# Fitting a nanobody to the Toprim domain of DNA topoisomerase 1

A site that mixes hydrophobic side chains, charges and exposed backbone poses a chemical problem: a binder must cover the oily parts without leaving polar groups cut off from both water and bonding partners. Here the site lay across loops and helices of the Toprim domain of *Streptomyces coelicolor* DNA topoisomerase 1, and the binder was a nanobody. All structures and binding outcomes below were computed, not measured.

Target sequence: RRLVIVESPAKAKTIKGYLGPGYVVEASVGHIRDLPSGAAEVPEKYTGEVRRLGVDVEHDFQPIYVVNADKKSQVKKLKDLLKESDELFLATDEDREGEAIAWHLQEVLKPKIPVKRMVFHEIT

Starting nanobody: QLQLVESGGGLVQAGGSLRLSCTASGSPLMMGWFRQGPGKEREFVAYIQVRSGKTYYADSVKGRFTISRDNAKNTLYLQMNSLKSEDTAVYYCAAVRDTPPAESVWGKGTRVTVSS

The predicted pose of the binder on its target:
Amino acid sequence: RRLVIVESPAKAKTIKGYLGPGYVVEASVGHIRDLPSGAAEVPEKYTGEVRRLGVDVEHDFQPIYVVNADKKSQVKKLKDLLKESDELFLATDEDREGEAIAWHLQEVLKPKIPVKRMVFHEIT
Amino acid sequence: QLQLVESGGGLVQAGGSLRLSCTASGSPLMMGWFRQGPGKEREFVAYIQVRSGKTYYADSVKGRFTISRDNAKNTLYLQMNSLKSEDTAVYYCAAVRDTPPAESVWGKGTRVTVSS
Repeated sequence: RRLVIVESPAKAKTIKGYLGPGYVVEASVGHIRDLPSGAAEVPEKYTGEVRRLGVDVEHDFQPIYVVNADKKSQVKKLKDLLKESDELFLATDEDREGEAIAWHLQEVLKPKIPVKRMVFHEIT
Repeated sequence: QLQLVESGGGLVQAGGSLRLSCTASGSPLMMGWFRQGPGKEREFVAYIQVRSGKTYYADSVKGRFTISRDNAKNTLYLQMNSLKSEDTAVYYCAAVRDTPPAESVWGKGTRVTVSS
């Protein structure tokens, strides 16, 4: 079984129409990780100034990425689908936003199966 | 590739004002200002999250400095008011790309000297 993750439900519907049996198509629904909205979202290992700021100012201005509360159920759904899959395809757009979504998906899902990019272009 | 060019540093009297600029050549996720005074370690001043517009300040500059960004020009600003001799430092622009890996990039710095 092959799991295909796209960035939106509209794209999932379209791509499902192009793919045959043996493909499960699901949307990430935008960015599954982002910068924290406030100190409450910052992981417990970060304290003091770093927690207040939501960025690691003491270590080269490194961002702190979090799975925001409204994305946790979608992450669980994707992880459950991944457990039943033999291959993962990341079918986000090739622009900056799509590449970032693909990267965050891999960091959150941590797949142990082959991962490939799948690209769908509009013909111009 | 993200590159940063700062400008606007100079000599200013205490109580005065100065505006720093930092133009980015790429697409940052977040941008900020740090500074390093004589004989001191580099310290955080302020940063902005590009997508949300949220801003954060070090306590030492809160109320006196304002960070802002012109998205069309891809330019970060630091408006510095009520300057003190303690604000004398080299000011560095920093940014992180919006495409992973999230590696930080630093400008060469612009010198600010506040005379009494």

Numbering is sequential along each chain and follows no antibody scheme. Residues belong to the nanobody unless marked as the target's. Each trial was built on, and compared with, the best design so far, called the baseline.

1. The first trial was Q49R+S104T. Q49 rested against target L35, and S104 hydrogen-bonded to the side chain and backbone of target D60. In the prediction, the variant seemed to bind more strongly than the starting design, and it became the baseline. R49 kept the packing and added hydrogen bonds to the backbone of target P36 and L53. T104 gave up the bond to the aspartate side chain but touched target F61 and bonded to target Q62. Arginine's reach or threonine's extra methyl group could have supplied the gain.

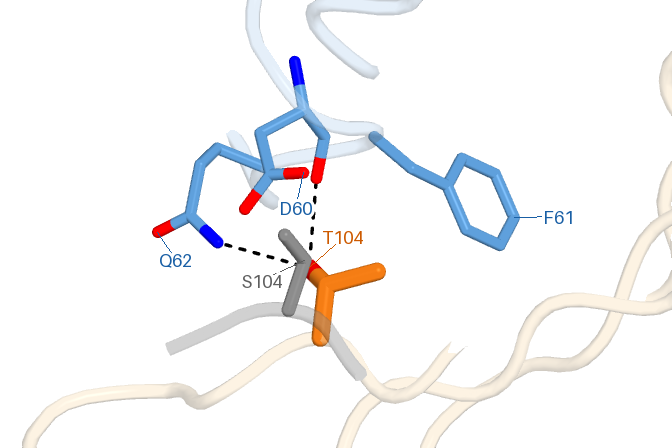
S104T beside target D60, F61 and Q62, with the old side chain gray, the new one orange and target residues blue. Only one of the repeated predictions is pictured each time, with dashes for its possible hydrogen bonds; only those that persist from model to model count as bonds in the text.

2. Next came M30A+A102G+T104S. M30 lay against target V55, F61 and P63, A102 against target P63, and T104 along target D60 to Q62. Predicted target engagement was reduced, and the baseline stood. S104 regained its bond to the target D60 side chain, but A30 and G102 only grazed the surface. Lost hydrophobic packing was the likely cost.

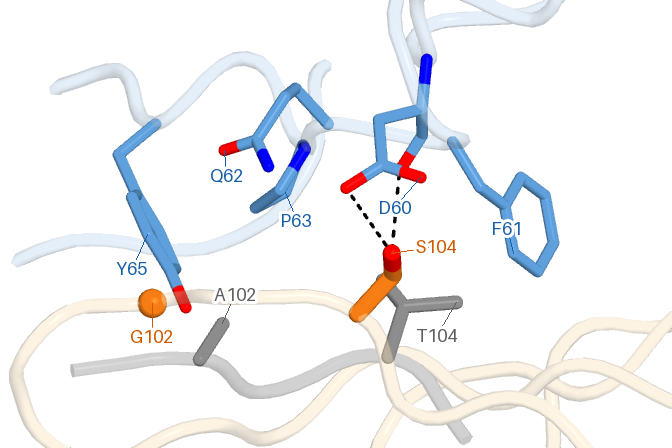
T104S and A102G with target D60, F61, Q62, P63 and Y65.

3. Y47S+A102Q+T104I changed the same alanine and threonine along with Y47, which covered target L53, V55 and F61 and hydrogen-bonded to that leucine's backbone. When these edits were applied, contact with the target was expected to weaken greatly, so none was kept. The variant could not be placed reliably. Removing the aromatic ring was a plausible cause, though not an isolated one.

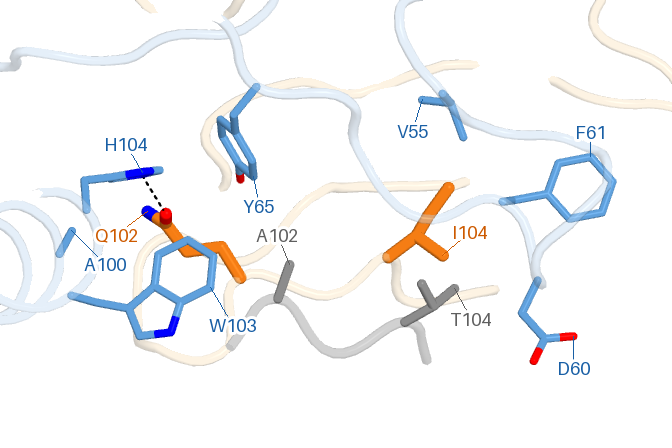
A102Q and T104I with target residues including D60, F61, Y65 and W103.

4. M30I+P101Y+T104S altered the methionine over the hydrophobic patch, a proline with no steady target contact, and the threonine beside target D60. With these edits in place, the modelled nanobody bound better and became the baseline. I30 covered target V55 and F61, while S104 bonded to target D60 through both side chain and backbone. Y101 found no steady partner. The less flexible isoleucine or the added hydrogen bonding may have helped.

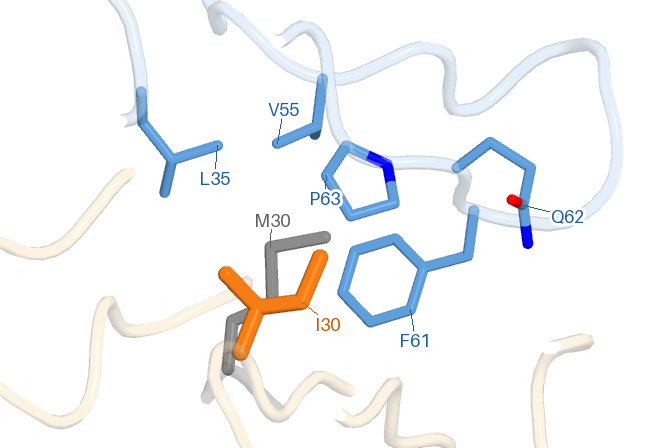
M30I among target L35, V55, F61, Q62 and P63.

5. This trial combined R97E+Y101P+S104T. R97 lay against the like-charged target R96, Y101 had no steady partner, and S104 held target D60. Recognition of the target was predicted to deteriorate, and the baseline was retained. E97 formed a salt bridge with target R96, but T104 bonded less extensively to target D60, and R51 lost its salt bridge to target D34. These losses, or proline's effect on the loop, may have outweighed the better charge pairing.

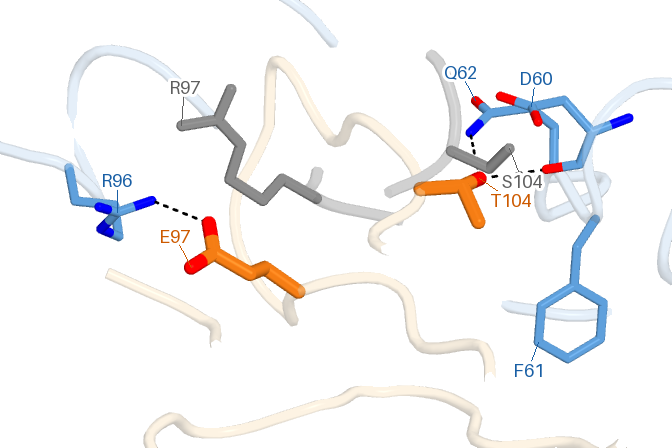
S104T and R97E with target D60, F61, Q62 and R96.

6. G32W+V96Y+P100W introduced aromatic rings. G32 had grazed target F61, V96 had rested on target F61 and P63, and P100 had met target W103. With the rings introduced, predicted affinity fell sharply, and the edits were dropped. No dependable binding geometry emerged. Crowding around target F61 was one possible explanation.

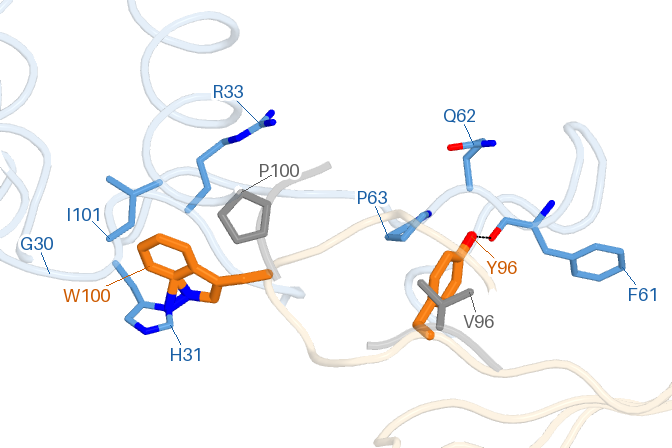
P100W and V96Y, with the old binder overlaid on the new pose, near target H31, R33, F61 and P63.

7. The next edits were R49Q+R97E+T99G. R49 bonded to the backbone of target P36 and L53, R97 still faced target R96, and T99 brushed target R96 and W103. The computed variant appeared to bind more strongly and became the baseline. Q49 kept only the packing on target L35, E97 paired with target R96, and G99 made glancing contacts. K54 also regained a bond to the backbone of target S37. Turning repulsion into attraction probably helped, although trial 5 showed that R97E did not guarantee a gain.

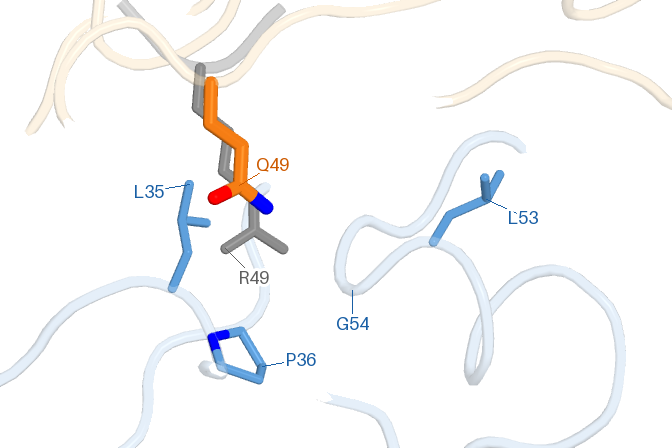
R49Q beside target L35, P36, L53 and G54.

8. In I30L+A102G+S104T, the outgoing isoleucine covered target V55, F61 and P63, the alanine's backbone bonded to target Q62, and the serine held target D60. Predicted engagement was comparable to that of the baseline, which was kept. L30 also reached target L35, G102 preserved the backbone bond, and T104 traded some bonding to target D60 for contacts with target F61 and Q62. The changes were apparently neutral or offsetting.

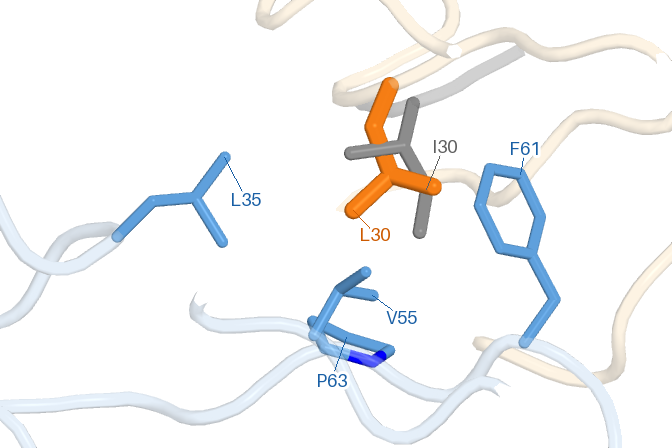
I30L among target L35, V55, F61 and P63.

9. Y47G+S104Y replaced the tyrosine spanning target L53, V55 and F61 and the serine bonded to target D60. When both edits were applied, binding was expected to weaken greatly, and neither was carried forward. G47 scarcely reached target F61, while Y104 lay on target D60 and F61 without hydrogen bonds. The new ring apparently could not make up for the packing and polar bonds removed.

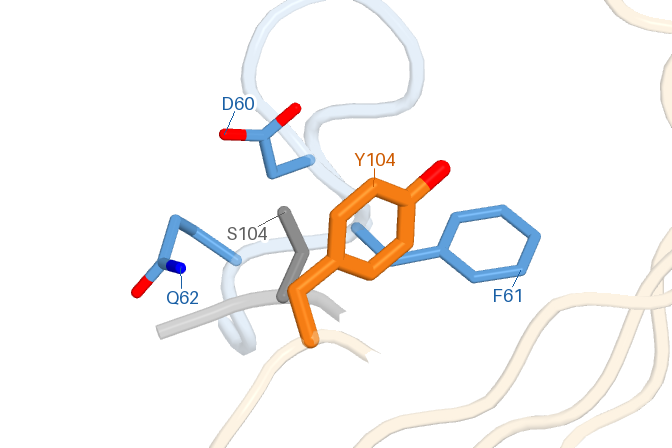
S104Y beside target D60, F61 and Q62.

10. L29V+Q49I+R51L followed. L29 touched target L35, P63 and Y65, Q49 touched target L35, and R51 formed a hydrogen bond with target H31 and a salt bridge with target D34. With these edits in place, the modelled nanobody bound far worse, and the baseline stood. Its position was too uncertain for contacts to be assigned. Leucine could not supply arginine's polar bonds, but the other edits may also have contributed.

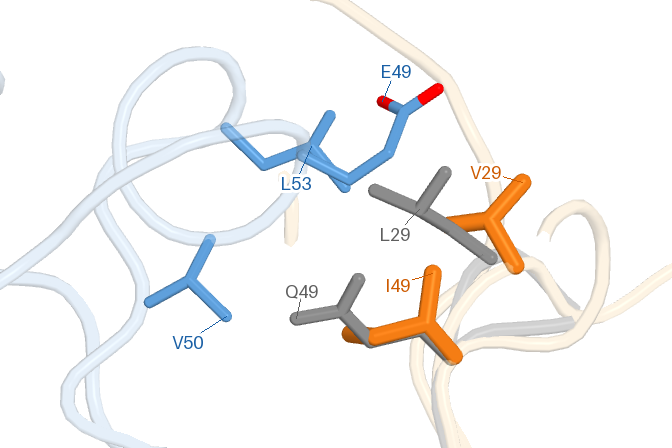
L29V and Q49I, with the old binder overlaid on the new pose, near target E49, V50 and L53.

11. L29Y+I30H+Q49M changed residues that together covered target L35, V55, F61, P63 and Y65. Recognition was predicted to deteriorate severely, and the variant was set aside. Yet all three positions kept their packing, Y29 bonded to target D34 and the target L35 backbone, and H30 bonded to the target F61 backbone. The contacts did not readily explain so large a loss. Burying polar groups may have been costly, and K54 and S104 each lost hydrogen bonding.

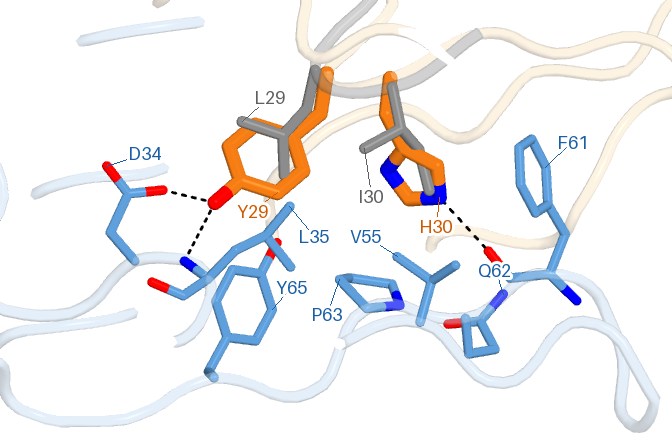
L29Y and I30H with target residues including D34, L35, F61 and Y65.

12. L29Y+I30L revisited the adjacent aliphatic residues, which shared target P63 and covered its hydrophobic neighbors. With this pair introduced, computed affinity fell steeply, leaving the baseline unchanged. The nanobody shifted: Y29 bonded to the target L53 backbone, L30 retained target V55 and F61, and F34 and F44 left target V57. Because L30 had been tolerated in trial 8, the bulkier tyrosine was the likelier cause.

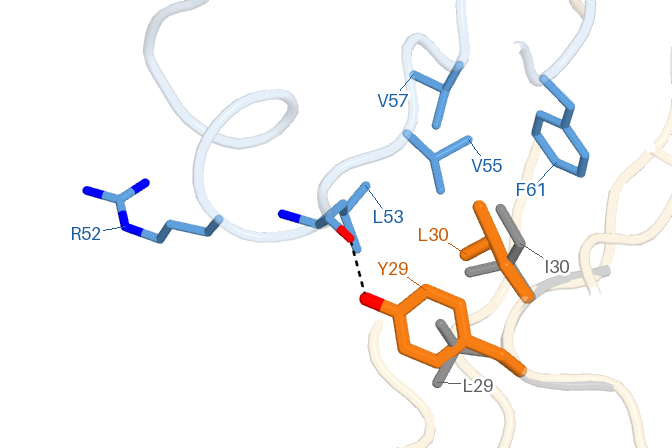
I30L and L29Y, with the old binder overlaid on the new pose, near target L53, V55, V57 and F61.

13. P100L+S104K changed the proline on target W103 and the serine at target D60. In the prediction, this variant seemed to bind less strongly, and it was not kept. L100 still met the tryptophan, and K104 formed a salt bridge with the aspartate. However, serine's hydrogen bonds disappeared, as did the A102 backbone bond to target Q62. A flexible charge pair was perhaps a poor substitute for those close interactions.

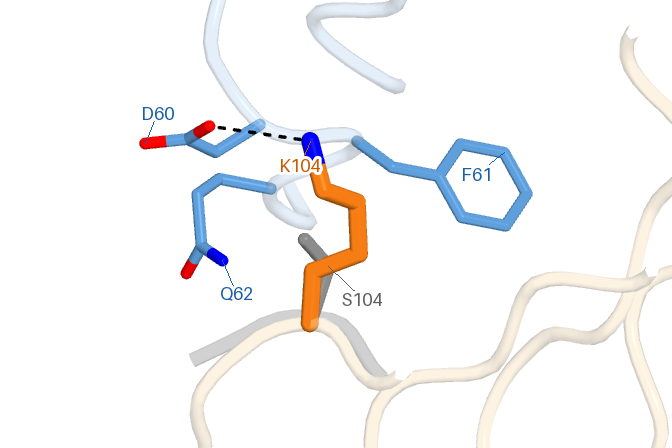
S104K beside target D60, F61 and Q62.

14. I30V+G32I+S104H altered the isoleucine over target V55, F61 and P63, the glycine near target F61, and the serine at target D60. Predicted engagement was reduced, and the baseline remained. V30 reached only target V55, I32 met target F61, and H104 touched target D60 and F61 without hydrogen bonds. F34 and F44 lost target V57, suggesting that the redistributed bulk disturbed the wider fit.

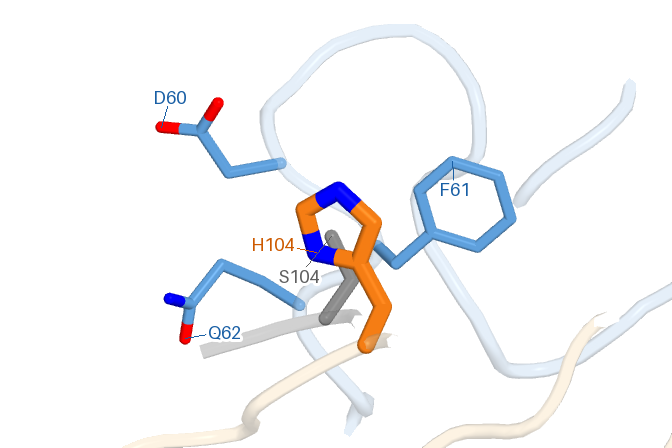
S104H beside target D60, F61 and Q62.

The best design was that of trial 7, which was predicted to bind far better than the starting nanobody and had a confidently modelled interface. Positions 49 and 104 had reverted, leaving the net edits M30I+R97E+T99G+P101Y.

Final nanobody: QLQLVESGGGLVQAGGSLRLSCTASGSPLIMGWFRQGPGKEREFVAYIQVRSGKTYYADSVKGRFTISRDNAKNTLYLQMNSLKSEDTAVYYCAAVEDGPYAESVWGKGTRVTVSS

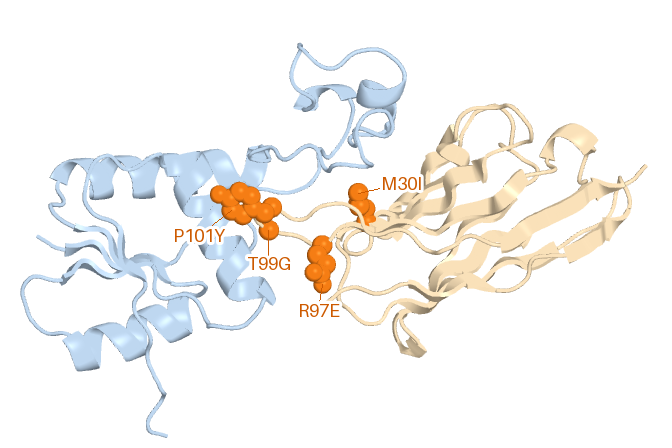
The final complex, with the target pale blue, the binder pale orange and side chains differing from the start as orange spheres.

Because edits came in groups, the preferences of single positions remained inferences. The predictions favored a close hydrophobic cover over target L35, L53, V55, V57, F61 and P63. This meant leucine at 29, isoleucine or leucine at 30, tyrosine at 47 and valine at 96, supported by F34 and F44. Around it they favored matched polar partners: R51 for target D34, E97 for target R96, and a small hydroxyl side chain, serine or threonine, at 104 for target D60. Position 49 accepted glutamine or arginine, while the contacts established no clear role for G99 or Y101. The predictions disfavored combinations that shortened 30 or 47, placed polar rings at 29 or 30, removed the charge at 51, or put large side chains at 32, 96, 100 or 104.